Mutational analysis of a minibinder designed against shikimate kinase

The target is shikimate kinase from a Spirochaetaceae bacterium.

Target sequence: MNIEAPRVYIMGIKHSGKSTIGAMLARHVGGAFIDLDDVILQRFSSNRRGLLTSVREVYRTLGPQGFAQIEAEAARQVSAYPVQHKGVQIVALGGGTIENQRAMNCLNASGVFLYLVQQEQVLYRRIIQGGVPPFLDSADPEASFHELFLRRDALYRQRADCVVDISNKNLAESLTAVIQSLER

Starting binder sequence: NEADRQRAKAEADRLVRERYGGQVFYVNGLPARDGDDLFYLVKVFYLPDPGDPNVPAESAYYRIPAR

All structures and binding effects described here are computed rather than measured.

Mutant 1. Compared with the starting design, the binder carrying K43N shows a predicted loss of affinity. The mutation replaces a long, positive side chain on the binder's second strand with a shorter, neutral one. Neither design can be placed on the target with confidence, so contacts cannot explain the difference. The starting design remains the current lead.

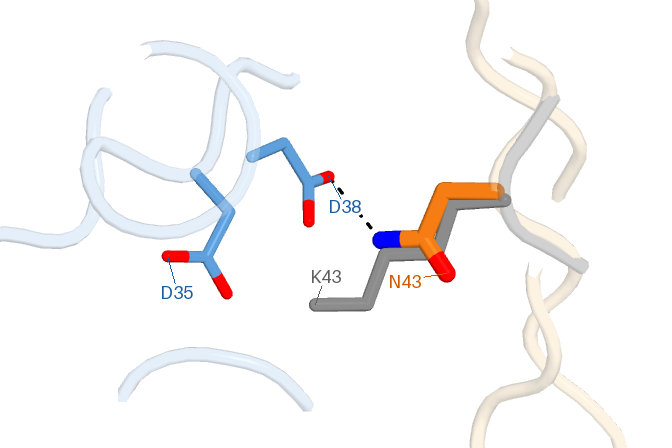
K43N near target Asp35 and Asp38, with the old side chain in gray, the new one in orange and target residues in blue. Throughout, dashed lines are the polar contacts of just the one model drawn; the text goes by what most predictions agree on, which may be fewer bonds.

Mutant 2. With K43R, predicted binding improves greatly relative to the current lead. The binder now adopts a defined pose, in which its Arg43 forms salt bridges with target Asp35 and Asp38. Since lysine is also positive, the advantage probably lies in arginine's longer reach and broad, hydrogen-bonding guanidinium group. K43R is carried forward.

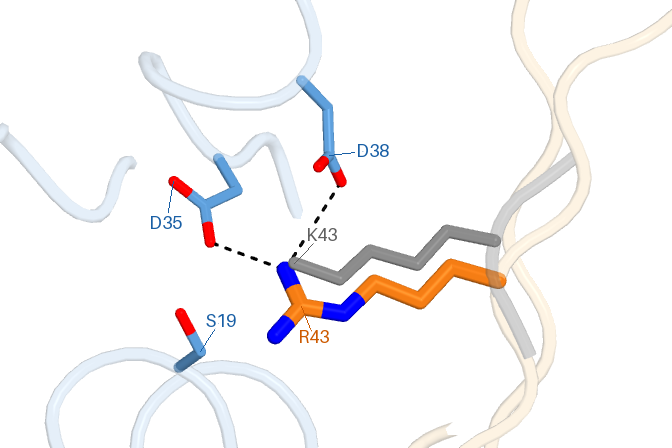
K43R with target Ser19, Asp35 and Asp38.

Mutant 3. F25N amounts to a severe downgrade in predicted binding. On the binder's first strand, Phe25 rests against Ala23, Met24 and Arg27 of a target helix, and its backbone hydrogen-bonds to that arginine. With asparagine, no reliable pose emerges, suggesting that this surface needs a large nonpolar partner. Phe25 stays.

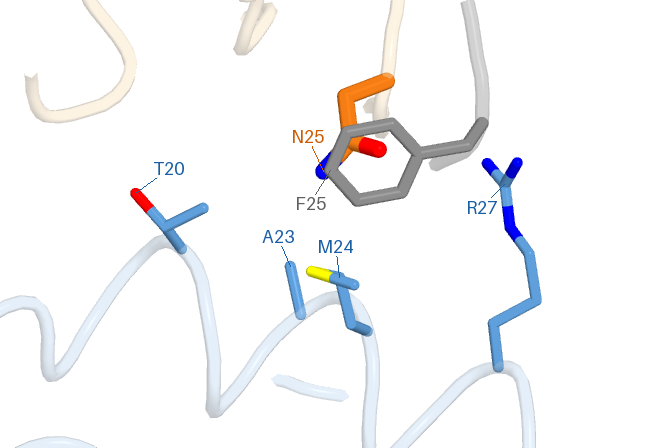
F25N with target Thr20, Ala23, Met24 and Arg27.

Mutant 4. With F25L, R33S and E58V in place, the target is predicted to be engaged far less well than by the current lead. Binder Leu25 only grazes target Ala23 and Arg27, Ser33 lacks the backbone hydrogen bond that Arg33 makes to target Ser45, and Val58 gives up a marginal contact with target Thr20. Binder Tyr26 and Asn28 also lose contacts, although new packing appears at target Leu41 and Gln42. Poorer coverage of the helix is a plausible cause, but no mutation is isolated, and none is kept.

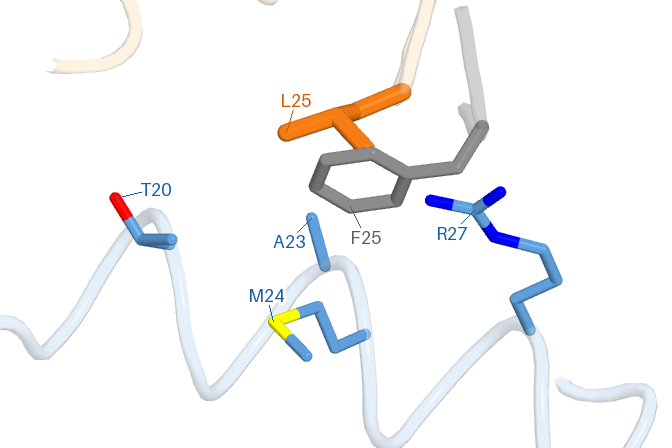
F25L with target Thr20, Ala23, Met24 and Arg27.

Mutant 5. For R14A, N28S and E58R together, the model indicates improved binding. Binder position 14, in the first helix, has no stable target contact before or after. Ser28 merely brushes target Phe33, whose backbone is hydrogen-bonded by the original Asn28, and Arg58 loses the faint contact of Glu58 with target Thr20. These contacts do not account for the gain. All three mutations enter the current lead.

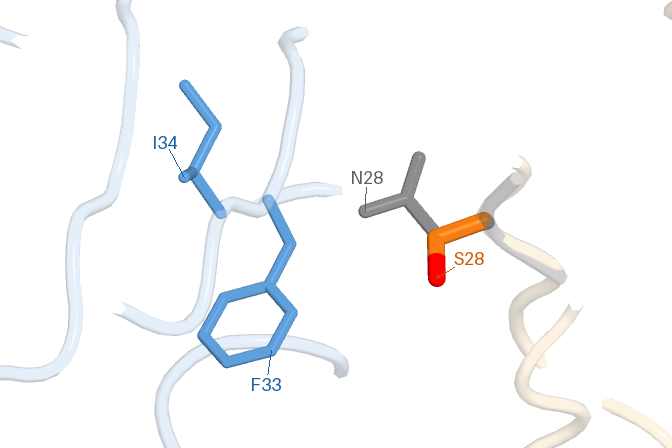
N28S with target Phe33 and Ile34.

Mutant 6. Computationally, the binder carrying R43Y binds much less favorably than the current lead. The salt bridges to target Asp35 and Asp38 disappear, along with any well-defined pose. Tyrosine is large but neutral, so bulk apparently cannot substitute for arginine at this acidic patch. Binder Arg43 is retained.

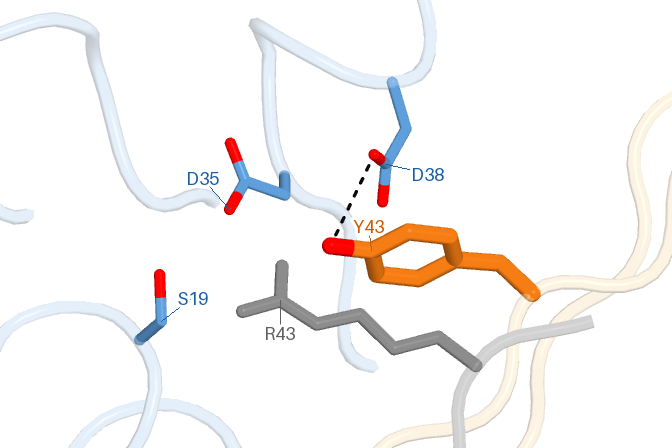
R43Y with target Ser19, Asp35 and Asp38.

Mutant 7. In comparison to the current lead, the binder carrying G29A shows a gain in predicted affinity. Neither residue at this first-strand position contacts the target steadily, but binder Phe39 now packs against target Leu51. The effect may be indirect, with alanine restricting a backbone that glycine leaves flexible. G29A is adopted.

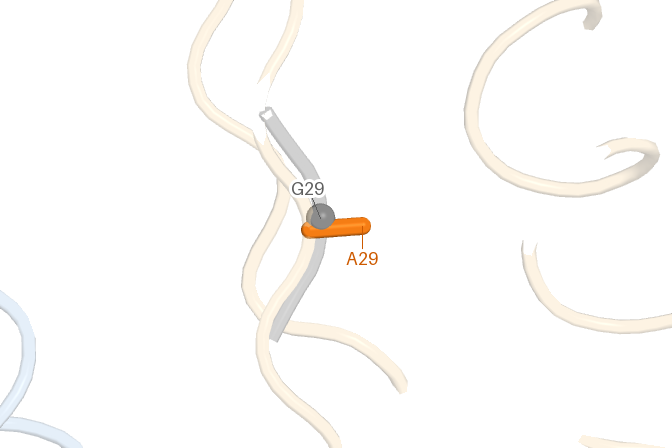
G29A, with no target residue near enough to be drawn.

Mutant 8. With P31N, predicted binding persists essentially unchanged. Proline and asparagine at this first-strand position both hydrogen-bond to target Gln42 through the binder backbone, which probably explains why the side chain matters little. The current lead keeps Pro31.

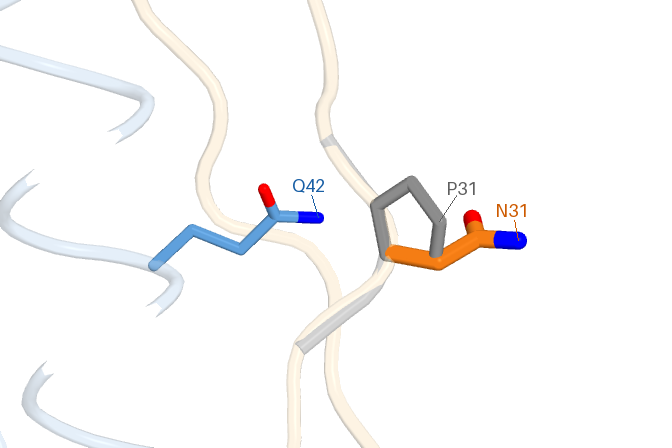
P31N with target Gln42.

Mutant 9. R43D represents a major downgrade in modelled binding. Where binder Arg43 pairs with target Asp35 and Asp38, the mutation introduces a short, negative side chain, and the binder's placement becomes uncertain. Charge repulsion likely compounds the loss of the salt bridges. The mutation is discarded.

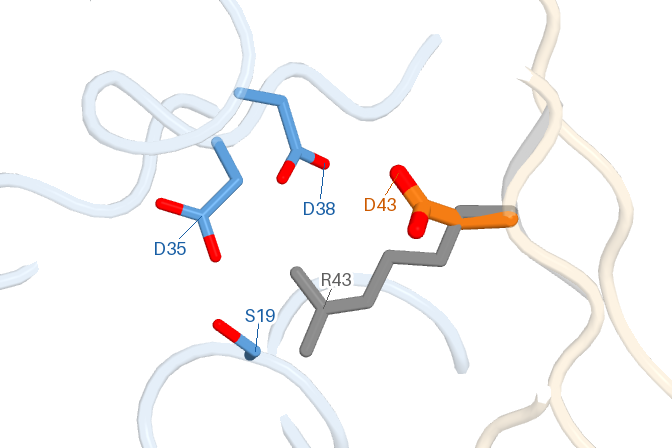
R43D, laid onto the earlier design's pose, with target Ser19, Asp35 and Asp38.

Mutant 10. With F45W in place, the target is expected to be engaged about as well as by the current lead. On the binder's second strand, Phe45 lies against target Ser19, Thr20, Ala23 and Phe33, of which tryptophan retains Ala23 and Phe33. Binder Asp34 meanwhile gains packing with target Arg49 and a hydrogen bond to the Gly50 backbone, and binder Leu47 meets target Met24. Gains and losses may cancel, and Phe45 stays.

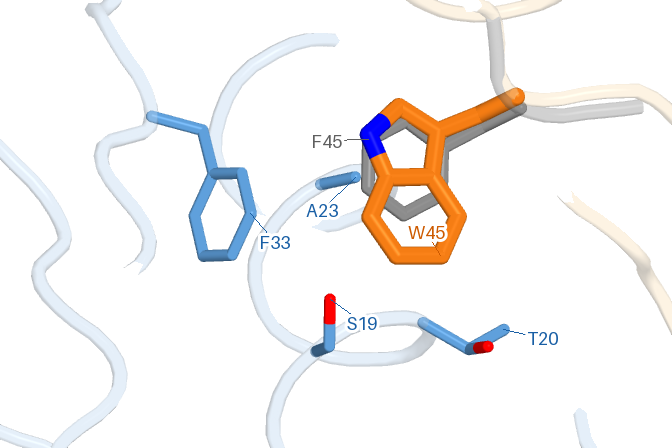
F45W with target Ser19, Thr20, Ala23 and Phe33.

Mutant 11. Against the current lead, the binder carrying D34K shows no appreciable change in computed affinity. Binder Asp34 only skims target Ser45 and Gly50, and lysine touches these and Arg48 just as lightly. Such loose contact may explain why charge reversal is tolerated. Binder Phe39 loses its packing with target Leu51 at no evident cost. D34K is not adopted.

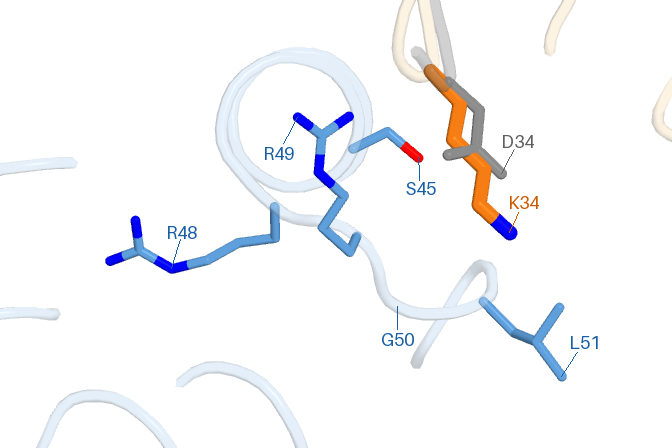
D34K with target Ser45, Arg48, Arg49, Gly50 and Leu51.

Mutant 12. Computationally, the binder carrying P31H binds comparably to the current lead. The hydrogen bond from its backbone to target Gln42 survives with histidine as it does with asparagine, again suggesting a main-chain role for this position. The current lead is unchanged.

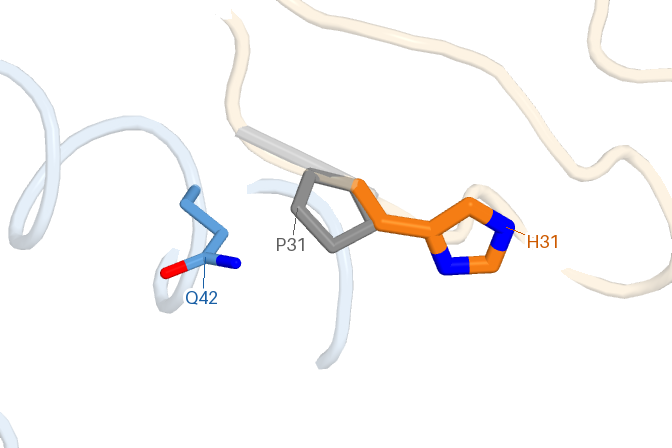
P31H with target Gln42.

Mutant 13. The binder carrying F25H, Y26P and P53V shows a large predicted loss of affinity. In the current lead, Phe25 and Tyr26 together cover target Ala23, Met24, Ala26, Arg27 and Phe33, with the tyrosine also hydrogen-bonding to the Phe33 backbone. Pro53, in a binder loop, rests on target Asn170. The mutant has no dependable pose. Histidine is more polar than phenylalanine, and proline both removes an aromatic ring and tends to disrupt strands, but the three effects cannot be separated. None is carried forward.

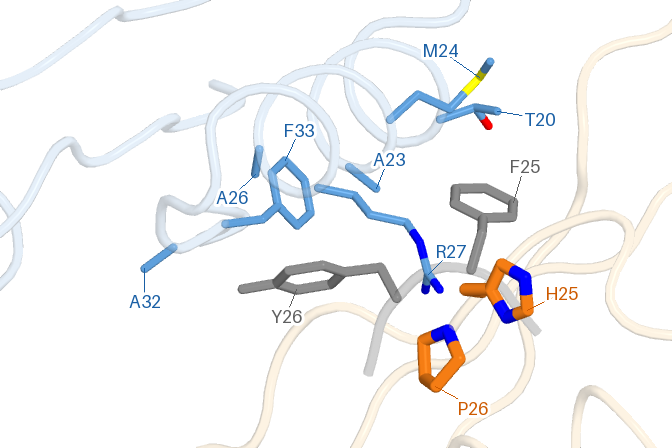
Y26P and F25H with target Thr20, Ala23, Met24, Ala26, Arg27, Ala32 and Phe33.

Mutant 14. With F45L, predicted binding deteriorates sharply. Leucine keeps the phenylalanine's contacts with target Ser19 and Thr20 but loses Ala23 and Phe33, the pair that tryptophan preserves. Binder Phe25 shifts from target Ala23 to Thr20, and binder Arg33 loses its backbone hydrogen bonds to target Ser45 and Ser46. New hydrogen bonds to target Asp38 and Ser19 seemingly fail to compensate. An aromatic ring at binder position 45 may help seat the whole sheet, and F45L is dropped.

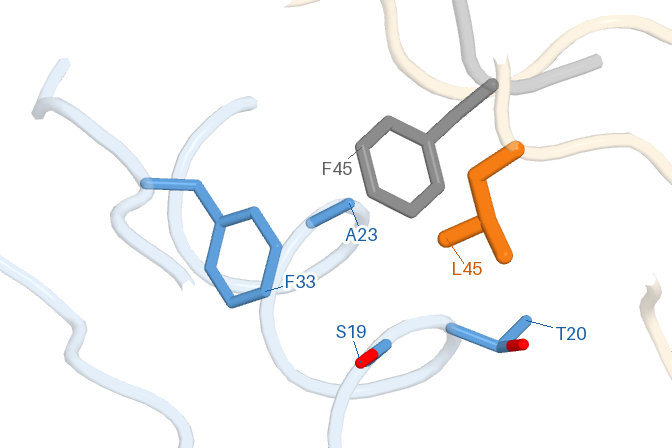
F45L with target Ser19, Thr20, Ala23 and Phe33.

Mutant 15. The pair F45Y and Y61M can be regarded as an upgrade to predicted binding. Binder Tyr45 gives up target Thr20 but maintains packing with Ser19, Ala23 and Phe33. On the binder's third strand, Met61 exchanges the hydrogen bond and packing of Tyr61 at target Asp38 for contacts with Leu41 and Thr53, which plausibly suit a flexible nonpolar chain. Binder Arg43 now packs against target Asp38 while losing its salt bridge to Asp35, and binder Leu47 reaches target Met24. Neither mutation can be credited alone, and both are kept.

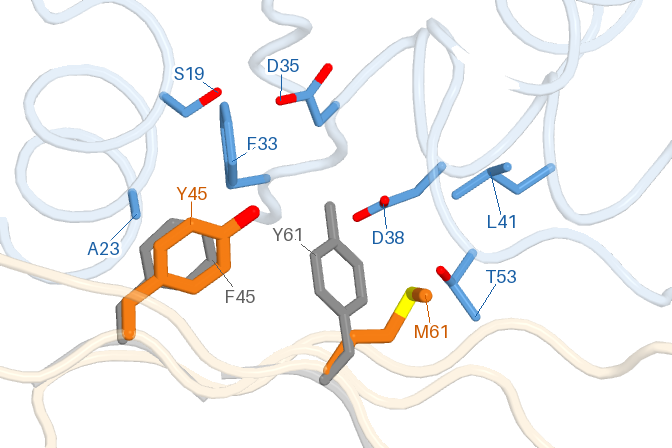
F45Y and Y61M with target Ser19, Ala23, Phe33, Asp35, Asp38, Leu41 and Thr53.

The best design overall is mutant 15, which carries R14A, N28S, G29A, K43R, F45Y, E58R and Y61M. Its interface is confidently modelled, and it is predicted to bind far better than the starting design.

Final binder sequence: NEADRQRAKAEADALVRERYGGQVFYVSALPARDGDDLFYLVRVYYLPDPGDPNVPARSAMYRIPAR

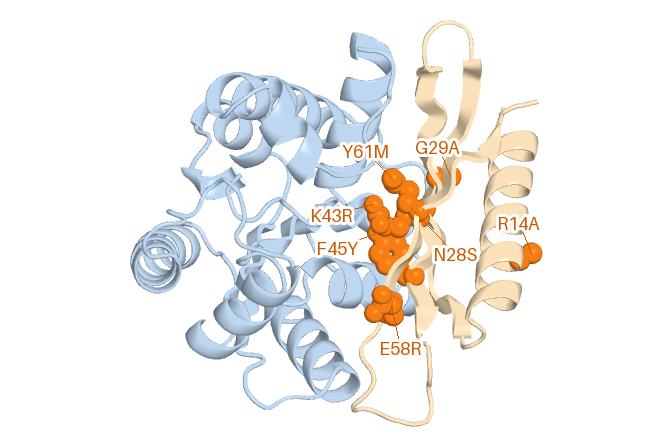
The final complex, with the target in pale blue, the binder in pale orange and side chains that differ from the start as orange spheres.

Against this target, the predictions favor a sheet that combines an arginine with aromatic side chains. Binder position 43 calls for arginine facing target Asp38, as lysine, asparagine, tyrosine and aspartate all leave the pose uncertain. Binder Phe25 and Tyr26 cover the target helix around Ala23, and position 45 suits an aromatic ring that reaches target Ala23 and Phe33. Nonpolar binder residues Leu30, Leu41 and Met61 extend the interface along the target helix bearing Asp38 and Gln42, while binder positions 31 and 33 supply backbone hydrogen bonds. Alanine is preferred to glycine at binder position 29, and positions 31 and 34 tolerate the substitutions tried. The changes to avoid are replacing Arg43, shrinking position 45 to leucine, and putting a small polar residue at position 25.